# Tuning a nanobody against a domain of the transporter RB4869

The target is the RCK C-terminal domain of RB4869, an uncharacterized transporter from Rhodopirellula baltica.

Target sequence: GQSSAEIAESNSIGRRVVRIANPVVSGKRPSDIVAFADSPCQMSRVQREGRWRPTPPDYQFEIGDDVMLVGGASEIRRVSETLGE

Starting nanobody, numbered sequentially along the chain: DVQLVESGGGLVHPGGSLRLSCAASGRTFGIPFEGWFRQAPGKDREFVAAIRVSTGITYYADSVQGRFTISRDNDKNSVYLQMNSLKPEDTAVYYCAAIELTRTGGRRELHLYWGRGTQVTVSS

Predicted complex (target, then binder):
């Protein structure tokens, strides 16, 4: 049968830092973005002005923020394309 | 530096159309997004439309989807906003924006440039 390592590798959880550059998300909450609405991709931490912290529950995107995404590779890519470059 | 100059604003009746233009000059490489924001009296500046320069993919605020169209002329370094079916709630100062991403000493920096704005008034 298929090894557990092969299954885990195909379903692995990744993380990626994204610089917020797409103006479409400016001033919105993650819950307002379709890419997040039904996605297992989560935003665990944010940085504004050089200090990383857990994402506040009332977070609103600002152009120039960095956010850390956690999720599957395809979901991270899709969300990343929505948020920035 | 990037300089942005808007034109095309004015007074129109509800249901009318206007076309805004934004000419960019100066350093224009390294700009992934260009777009339009607007600010109505007593309200915060809000996103209207943007275009990803490398792909031409467009993005719109829900309130203007289907009525406004953003486009870009690469040869003229210009961005346009075609505004159709205008409503009184579209009344605002419209600002052209450009988002520059640069690398300085291996560090990525983001710079946001604004034009001075052009007034759009939709009134009967």

Nothing here has been tested at the bench, so every structure and every change in binding is a prediction.

## CDR1 and CDR2

What does Arg52Leu do to the starting nanobody, our first template? It makes a far poorer predicted binder. Arg52, in CDR2, hydrogen bonds to the backbone of the target's Glu81 and Gly84, near the end of the chain. Leucine's side chain cannot donate hydrogen bonds, and the model no longer places the nanobody reliably.

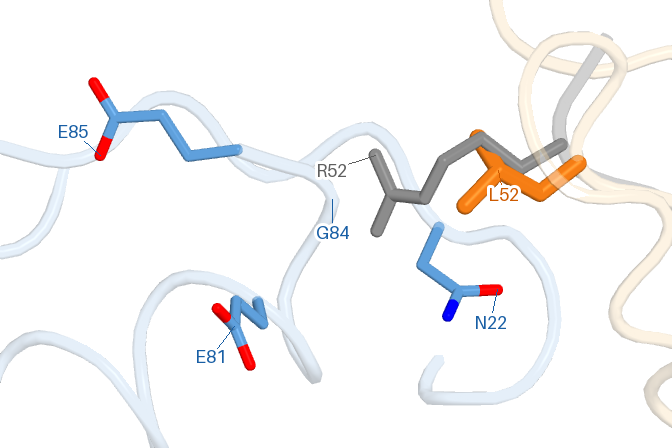
Arg52Leu, with the old side chain in gray, the new one in orange and the target's Asn22, Glu81, Gly84 and Glu85 in blue. Only one of the repeated predictions is pictured each time, with dashes for its possible hydrogen bonds; some don't hold up in repeat predictions, and the text doesn't count them.

How does Phe33Leu fare in CDR1? Predicted binding is sharply reduced. The Phe33 ring lies against the target's Ala21, Asn22, Pro23 and Gly84, bridging separate stretches of the chain. Leucine is hydrophobic too, but probably too small to span them, and the binding mode becomes uncertain.

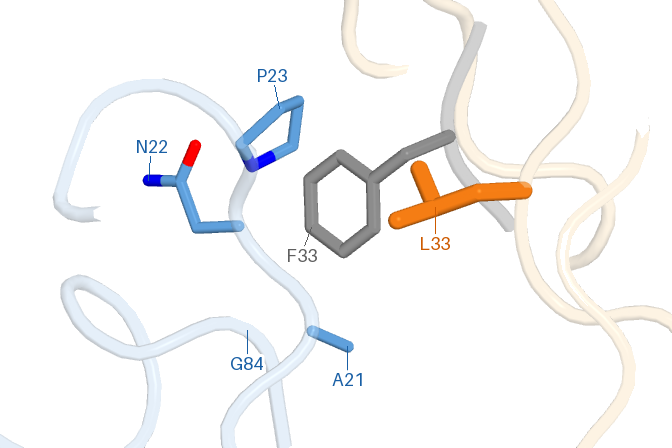
Phe33Leu beside the target's Ala21, Asn22, Pro23 and Gly84.

What about Tyr59Arg, back in CDR2? This mutation is expected to reduce affinity greatly. Tyr59 rests on the target's Asn22 and Val24, and a flexible, charged arginine is probably a poor substitute for a flat ring against valine. No dependable complex emerges.

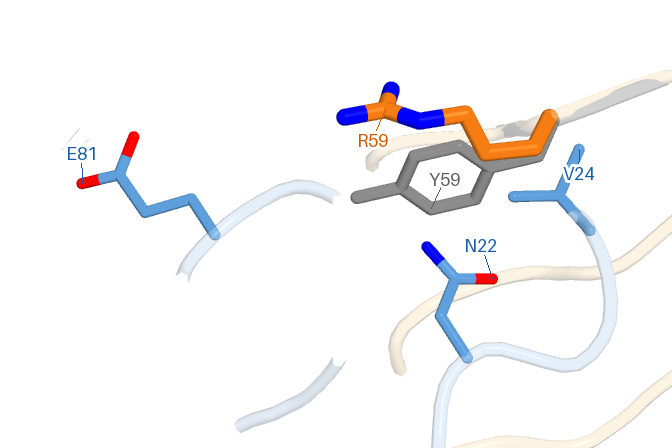
Tyr59Arg laid onto the template's pose, near the target's Asn22, Val24 and Glu81.

What happens when Pro32Ala/Arg52Phe/Thr58Ile arrive together? The modelled interface deteriorates. Ala32 lacks the proline's contact with the target's Glu85, and Phe52 gives up the arginine's backbone hydrogen bonds without finding a steady partner. Position 58 makes no lasting contact before or after, while the nanobody's Ile99 loses touch with the target's Ala21. The missing hydrogen bonds are a plausible cause, but this step cannot separate the mutations.

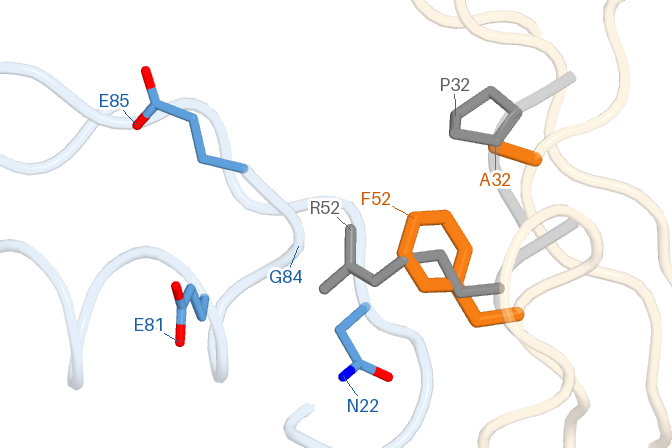
Arg52Phe and Pro32Ala, with the target's Asn22, Glu81, Gly84 and Glu85.

Where does Arg52Thr lead? The variant is expected to be a much weaker binder. Threonine can donate a hydrogen bond, but its hydroxyl sits close to its own main chain, probably out of reach of the target's Glu81 and Gly84. The model cannot settle on an arrangement.

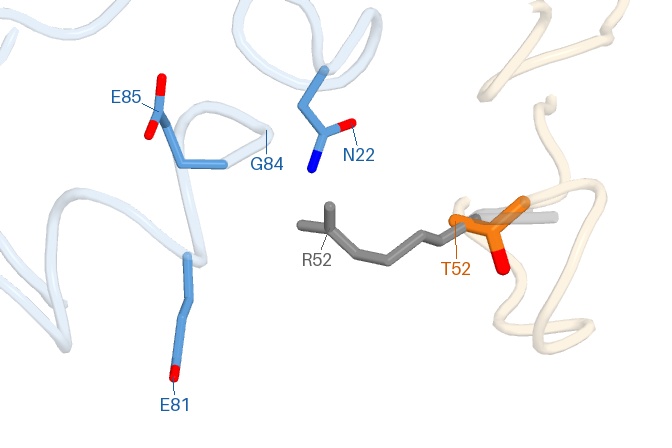
Arg52Thr near the target's Glu81, Gly84 and Glu85.

And the longer amide of Arg52Gln? Predicted binding is reduced, though less severely than with threonine. Glutamine offers some of arginine's reach and hydrogen bonding, but none of its charge. The docking is again uncertain, so there are no trustworthy contacts to explain the milder loss.

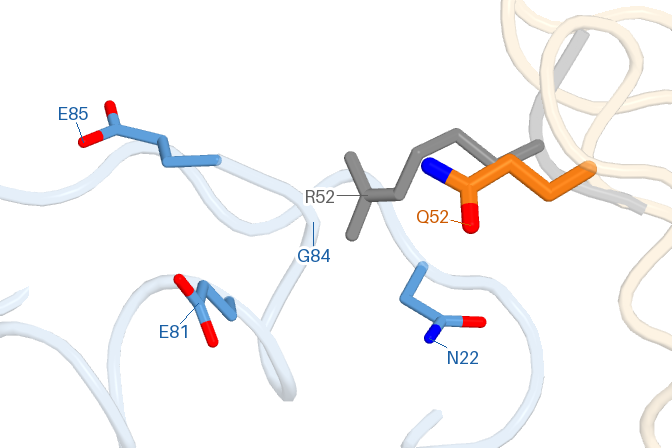
Arg52Gln with the target's Glu81, Gly84 and Glu85.

How does Arg52Asn compare with the template? It is a far poorer predicted binder. Asparagine carries the same amide on a shorter stem, and it too leaves the complex poorly defined. Taken together, the substitutions suggest that holding the target's backbone at Glu81 and Gly84 takes arginine's combination of length, charge and hydrogen-bond donors.

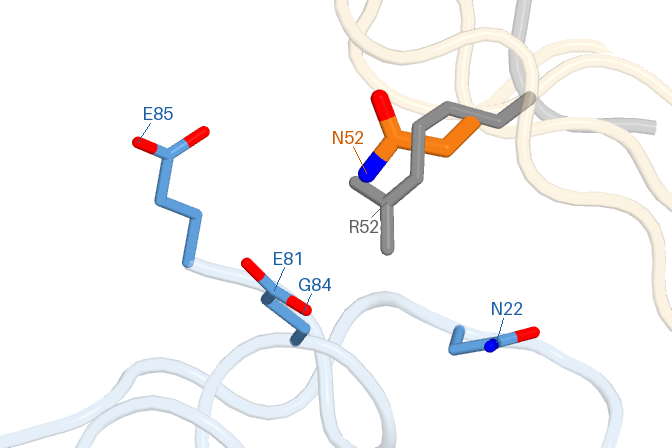
Arg52Asn facing the target's Glu81, Gly84 and Glu85.

## The surface around the target's Pro23

What comes of Pro32Tyr/Ile99Tyr/Glu109Met, spread over CDR1 and CDR3? The modelled interface deteriorates badly. In the template, Pro32 touches the target's Glu85, Ile99 sits against its Ala21, Pro23 and Ile63, and Glu109 only grazes its Arg19. The variant has no reliable placement. Bulky tyrosines may crowd the interface, although no single mutation can be blamed.

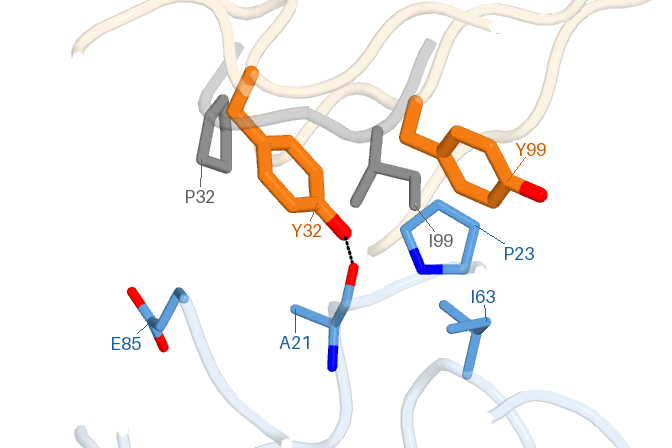
Ile99Tyr and Pro32Tyr among the target's Ala21, Pro23, Ile63 and Glu85.

What is the effect of Ala50Leu in CDR2? A large drop in affinity is expected. The Ala50 methyl meets the target's Pro23, a helix residue also touched by the nanobody's Phe33, Ile99 and framework residues Phe37 and Phe47. Leucine probably takes up space the proline needs, which would explain why the model finds no convincing fit.

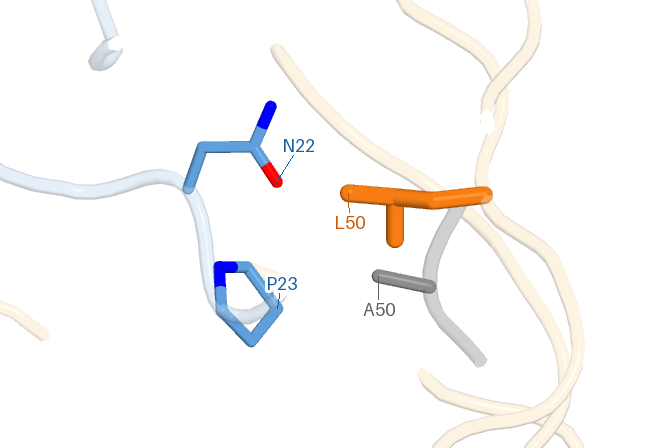
Ala50Leu next to the target's Asn22 and Pro23.

How does Phe33Ile turn out? Predicted binding falls steeply. Like leucine, isoleucine keeps the hydrophobic character and loses the ring, and again the nanobody's position is unresolved. Covering the target's Ala21, Asn22, Pro23 and Gly84 seems to depend on shape as well as greasiness.

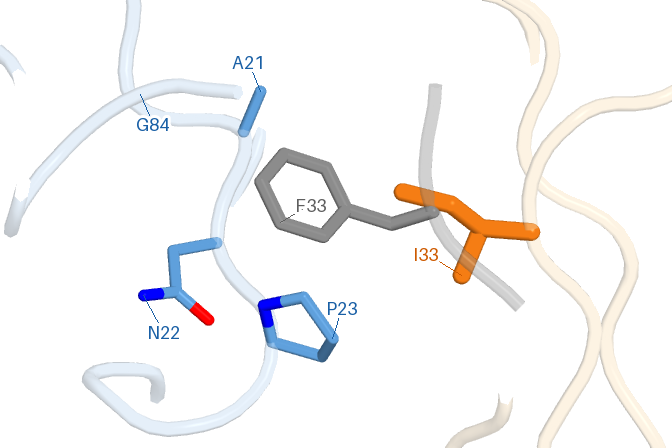
Phe33Ile with the target's Ala21, Asn22, Pro23 and Gly84.

## CDR1 and CDR3 near the target's C-terminus

What does Pro32Ala do on its own? It is a better predicted binder, and becomes the template. The proline's contact with the target's Glu85 disappears and alanine makes no steady replacement, but Leu101 in CDR3 now reaches the target's Ala21. Removing proline's backbone constraint may let the loops settle differently. The result also suggests that the earlier loss with Pro32Ala/Arg52Phe/Thr58Ile came from the CDR2 mutations.

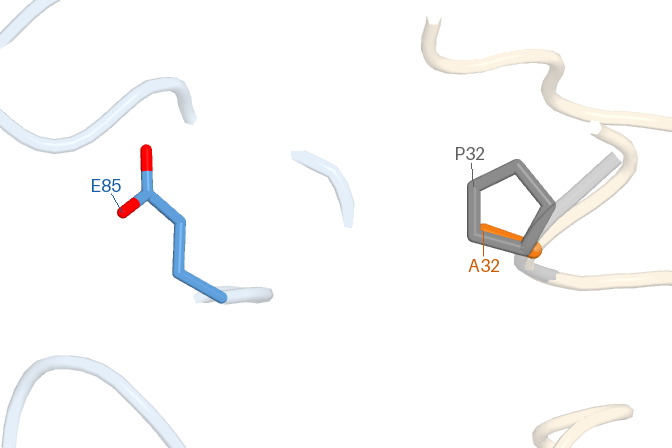
Pro32Ala near the target's Glu85.

What follows from Ile99Val/Leu101Lys/Thr104Ile, all in CDR3? The set is expected to enhance affinity, and all three mutations join Ala32 in the template. Val99 keeps the target's Ala21 and Ile63 but no longer touches Pro23. Lys101 trades leucine's contact with Ala21 for a hydrogen bond to the Gly84 backbone, a natural job for a long side chain ending in an amine. Position 104 has no steady partner either way.

Elsewhere, the nanobody's Arg52 gains a hydrogen bond to the target's Glu85 backbone, while its Arg108 loses a salt bridge to that residue. The nanobody's Leu112 picks up the target's Ile63 as Leu110 lets go of Ile63 and Gly64. With so much shifting at once, the credit belongs to the combination.

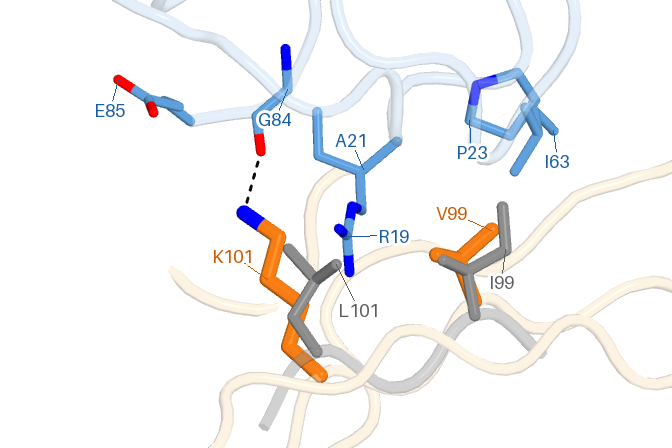
Ile99Val and Leu101Lys, with the target's Ala21, Pro23, Ile63, Gly84 and Glu85.

## Across the target's Ala21 to Val24

How does Ala50Leu behave in this template? Once more, the variant is expected to be a much weaker binder. Ala50 still touches the target's Pro23, and leucine again leaves the docking in doubt. Trimming position 99 has apparently made no useful room for a larger side chain here.

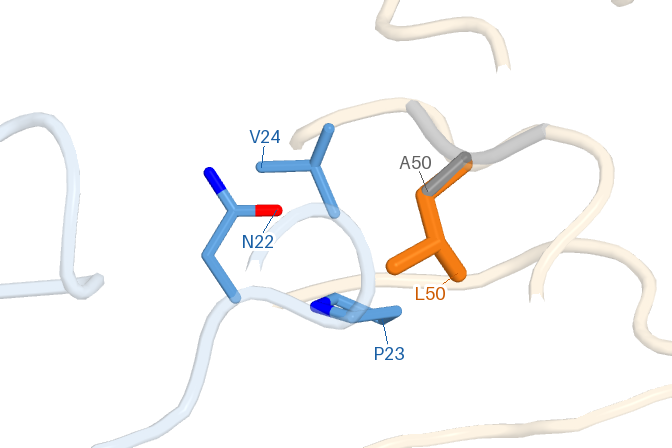
Ala50Leu laid onto the template's pose, beside the target's Asn22, Pro23 and Val24.

What does Tyr59Leu bring? Predicted binding is greatly reduced. Leucine should be a reasonable chemical match for the target's Val24, yet the model cannot place the complex with confidence. The tyrosine also covers Asn22, so its breadth may matter more than hydrophobicity alone.

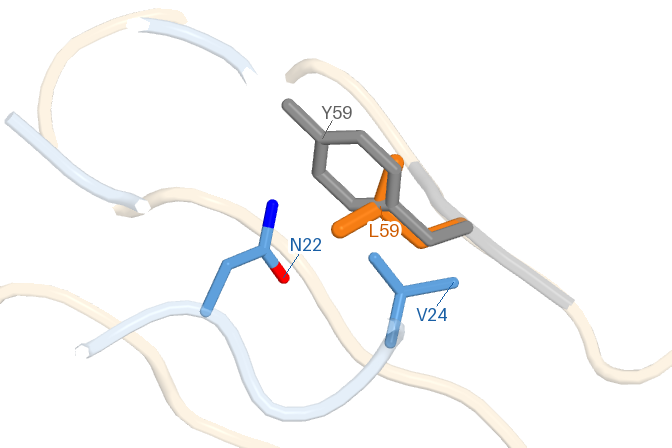
Tyr59Leu laid onto the template's pose, with the target's Asn22 and Val24.

How does the complex respond to Phe33Tyr/Tyr59Thr/Lys101Asn? The modelled interface deteriorates severely, leaving no dependable structure. The mutations add a hydroxyl to the ring by the target's Pro23, remove the ring over Asn22 and Val24, and shorten the side chain that reached the Gly84 backbone. Any of these could hurt, so tyrosine at position 33 remains untested by itself.

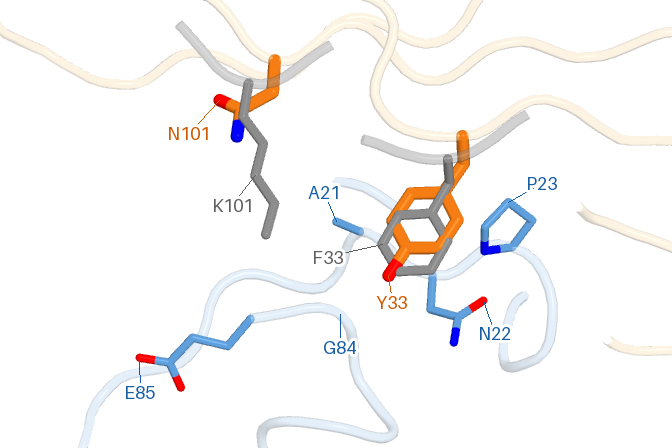
Phe33Tyr and Lys101Asn amid the target's Ala21, Asn22, Pro23, Gly84 and Glu85.

What about the branched side chain of Tyr59Ile? It gives a far poorer predicted binder, with an uncertain orientation on the target. Neither arginine nor these aliphatic side chains can stand in for Tyr59, which points to the value of a flat ring across the target's Asn22 and Val24.

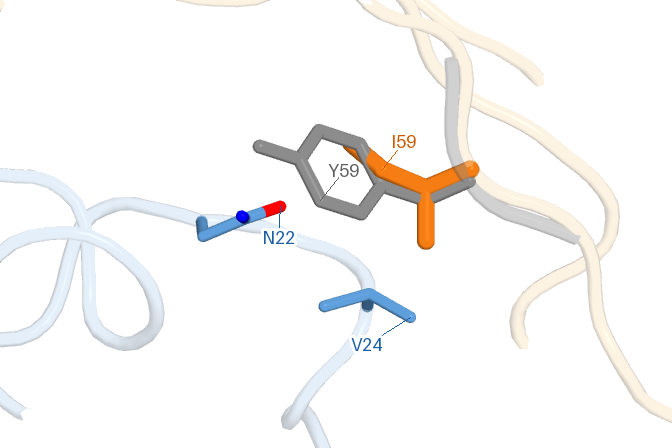
Tyr59Ile laid onto the template's pose, by the target's Asn22 and Val24.

Where does Phe33Ser leave the design? It is expected to reduce affinity drastically. Small, polar serine offers little of the surface that phenylalanine presents to the target's Ala21, Asn22, Pro23 and Gly84. No clear binding mode survives, consistent with the need for a broad ring suggested by leucine and isoleucine.

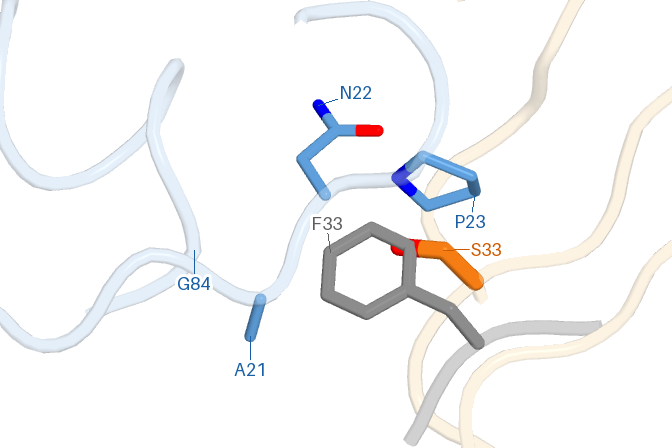
Phe33Ser near the target's Ala21, Asn22, Pro23 and Gly84.

## Position 100 in CDR3

What does Glu100Gln change? Predicted binding is improved, and the mutation is kept. Neither side chain touches the target steadily, so the contacts do not explain the gain. Removing a negative charge might ease the approach to the target's acidic C-terminal stretch or alter how CDR3 sits, but both ideas are speculative.

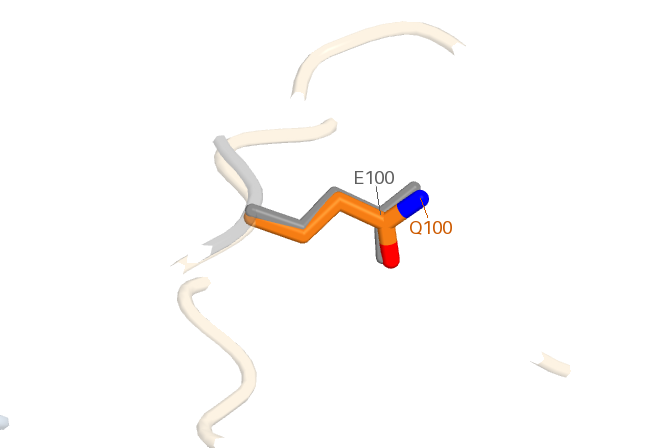
Glu100Gln, with no target residue close enough to be drawn.

## What the target wants

The best design overall carries Pro32Ala/Ile99Val/Glu100Gln/Leu101Lys/Thr104Ile. It is a far better predicted binder than the starting nanobody, and its interface is modelled with confidence.

Final sequence: DVQLVESGGGLVHPGGSLRLSCAASGRTFGIAFEGWFRQAPGKDREFVAAIRVSTGITYYADSVQGRFTISRDNDKNSVYLQMNSLKPEDTAVYYCAAVQKTRIGGRRELHLYWGRGTQVTVSS

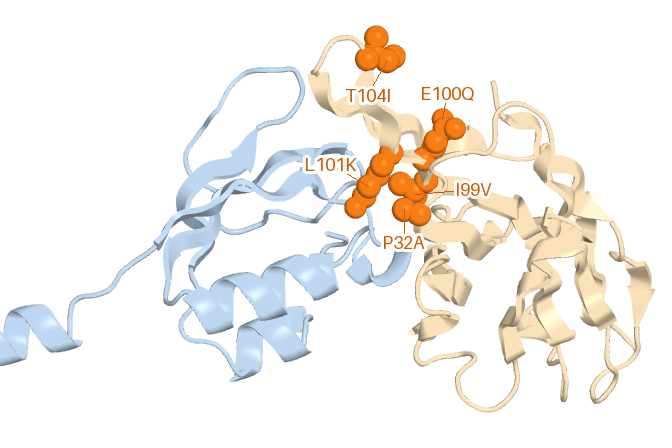
The final complex, with the target in pale blue, the nanobody in pale orange and the side chains that differ from the start as orange spheres.

The predictions favor a close-fitting aromatic cradle around the target's Pro23 and its neighbors. That means phenylalanine at nanobody position 33, tyrosine at 59 and a small alanine at 50. The framework's Phe37 and Phe47 complete the cradle, reaching the target's Ser26 and Val24 respectively, though neither was varied.

At the target's C-terminal end, the model favors long, positively charged hydrogen-bond donors. In the final design the nanobody's Arg52 holds the backbone of Glu81 and Glu85, and its Lys101 holds that of Gly84. Val99, Leu110 and Leu112 in CDR3 supply aliphatic cover for the target's Arg19, Ala21 and Ile63, and Arg108 adds a backbone hydrogen bond to Arg19. The support for Val99 and Lys101 comes only from a combined step.

The changes to avoid, on these predictions, are removing the ring at 33 or 59, enlarging Ala50, and swapping Arg52 for a shorter or uncharged residue. The room for improvement appears to lie in CDR3 and at the edge of CDR1, where Gln100 and Ala32 are favored even though neither makes steady contact with the target.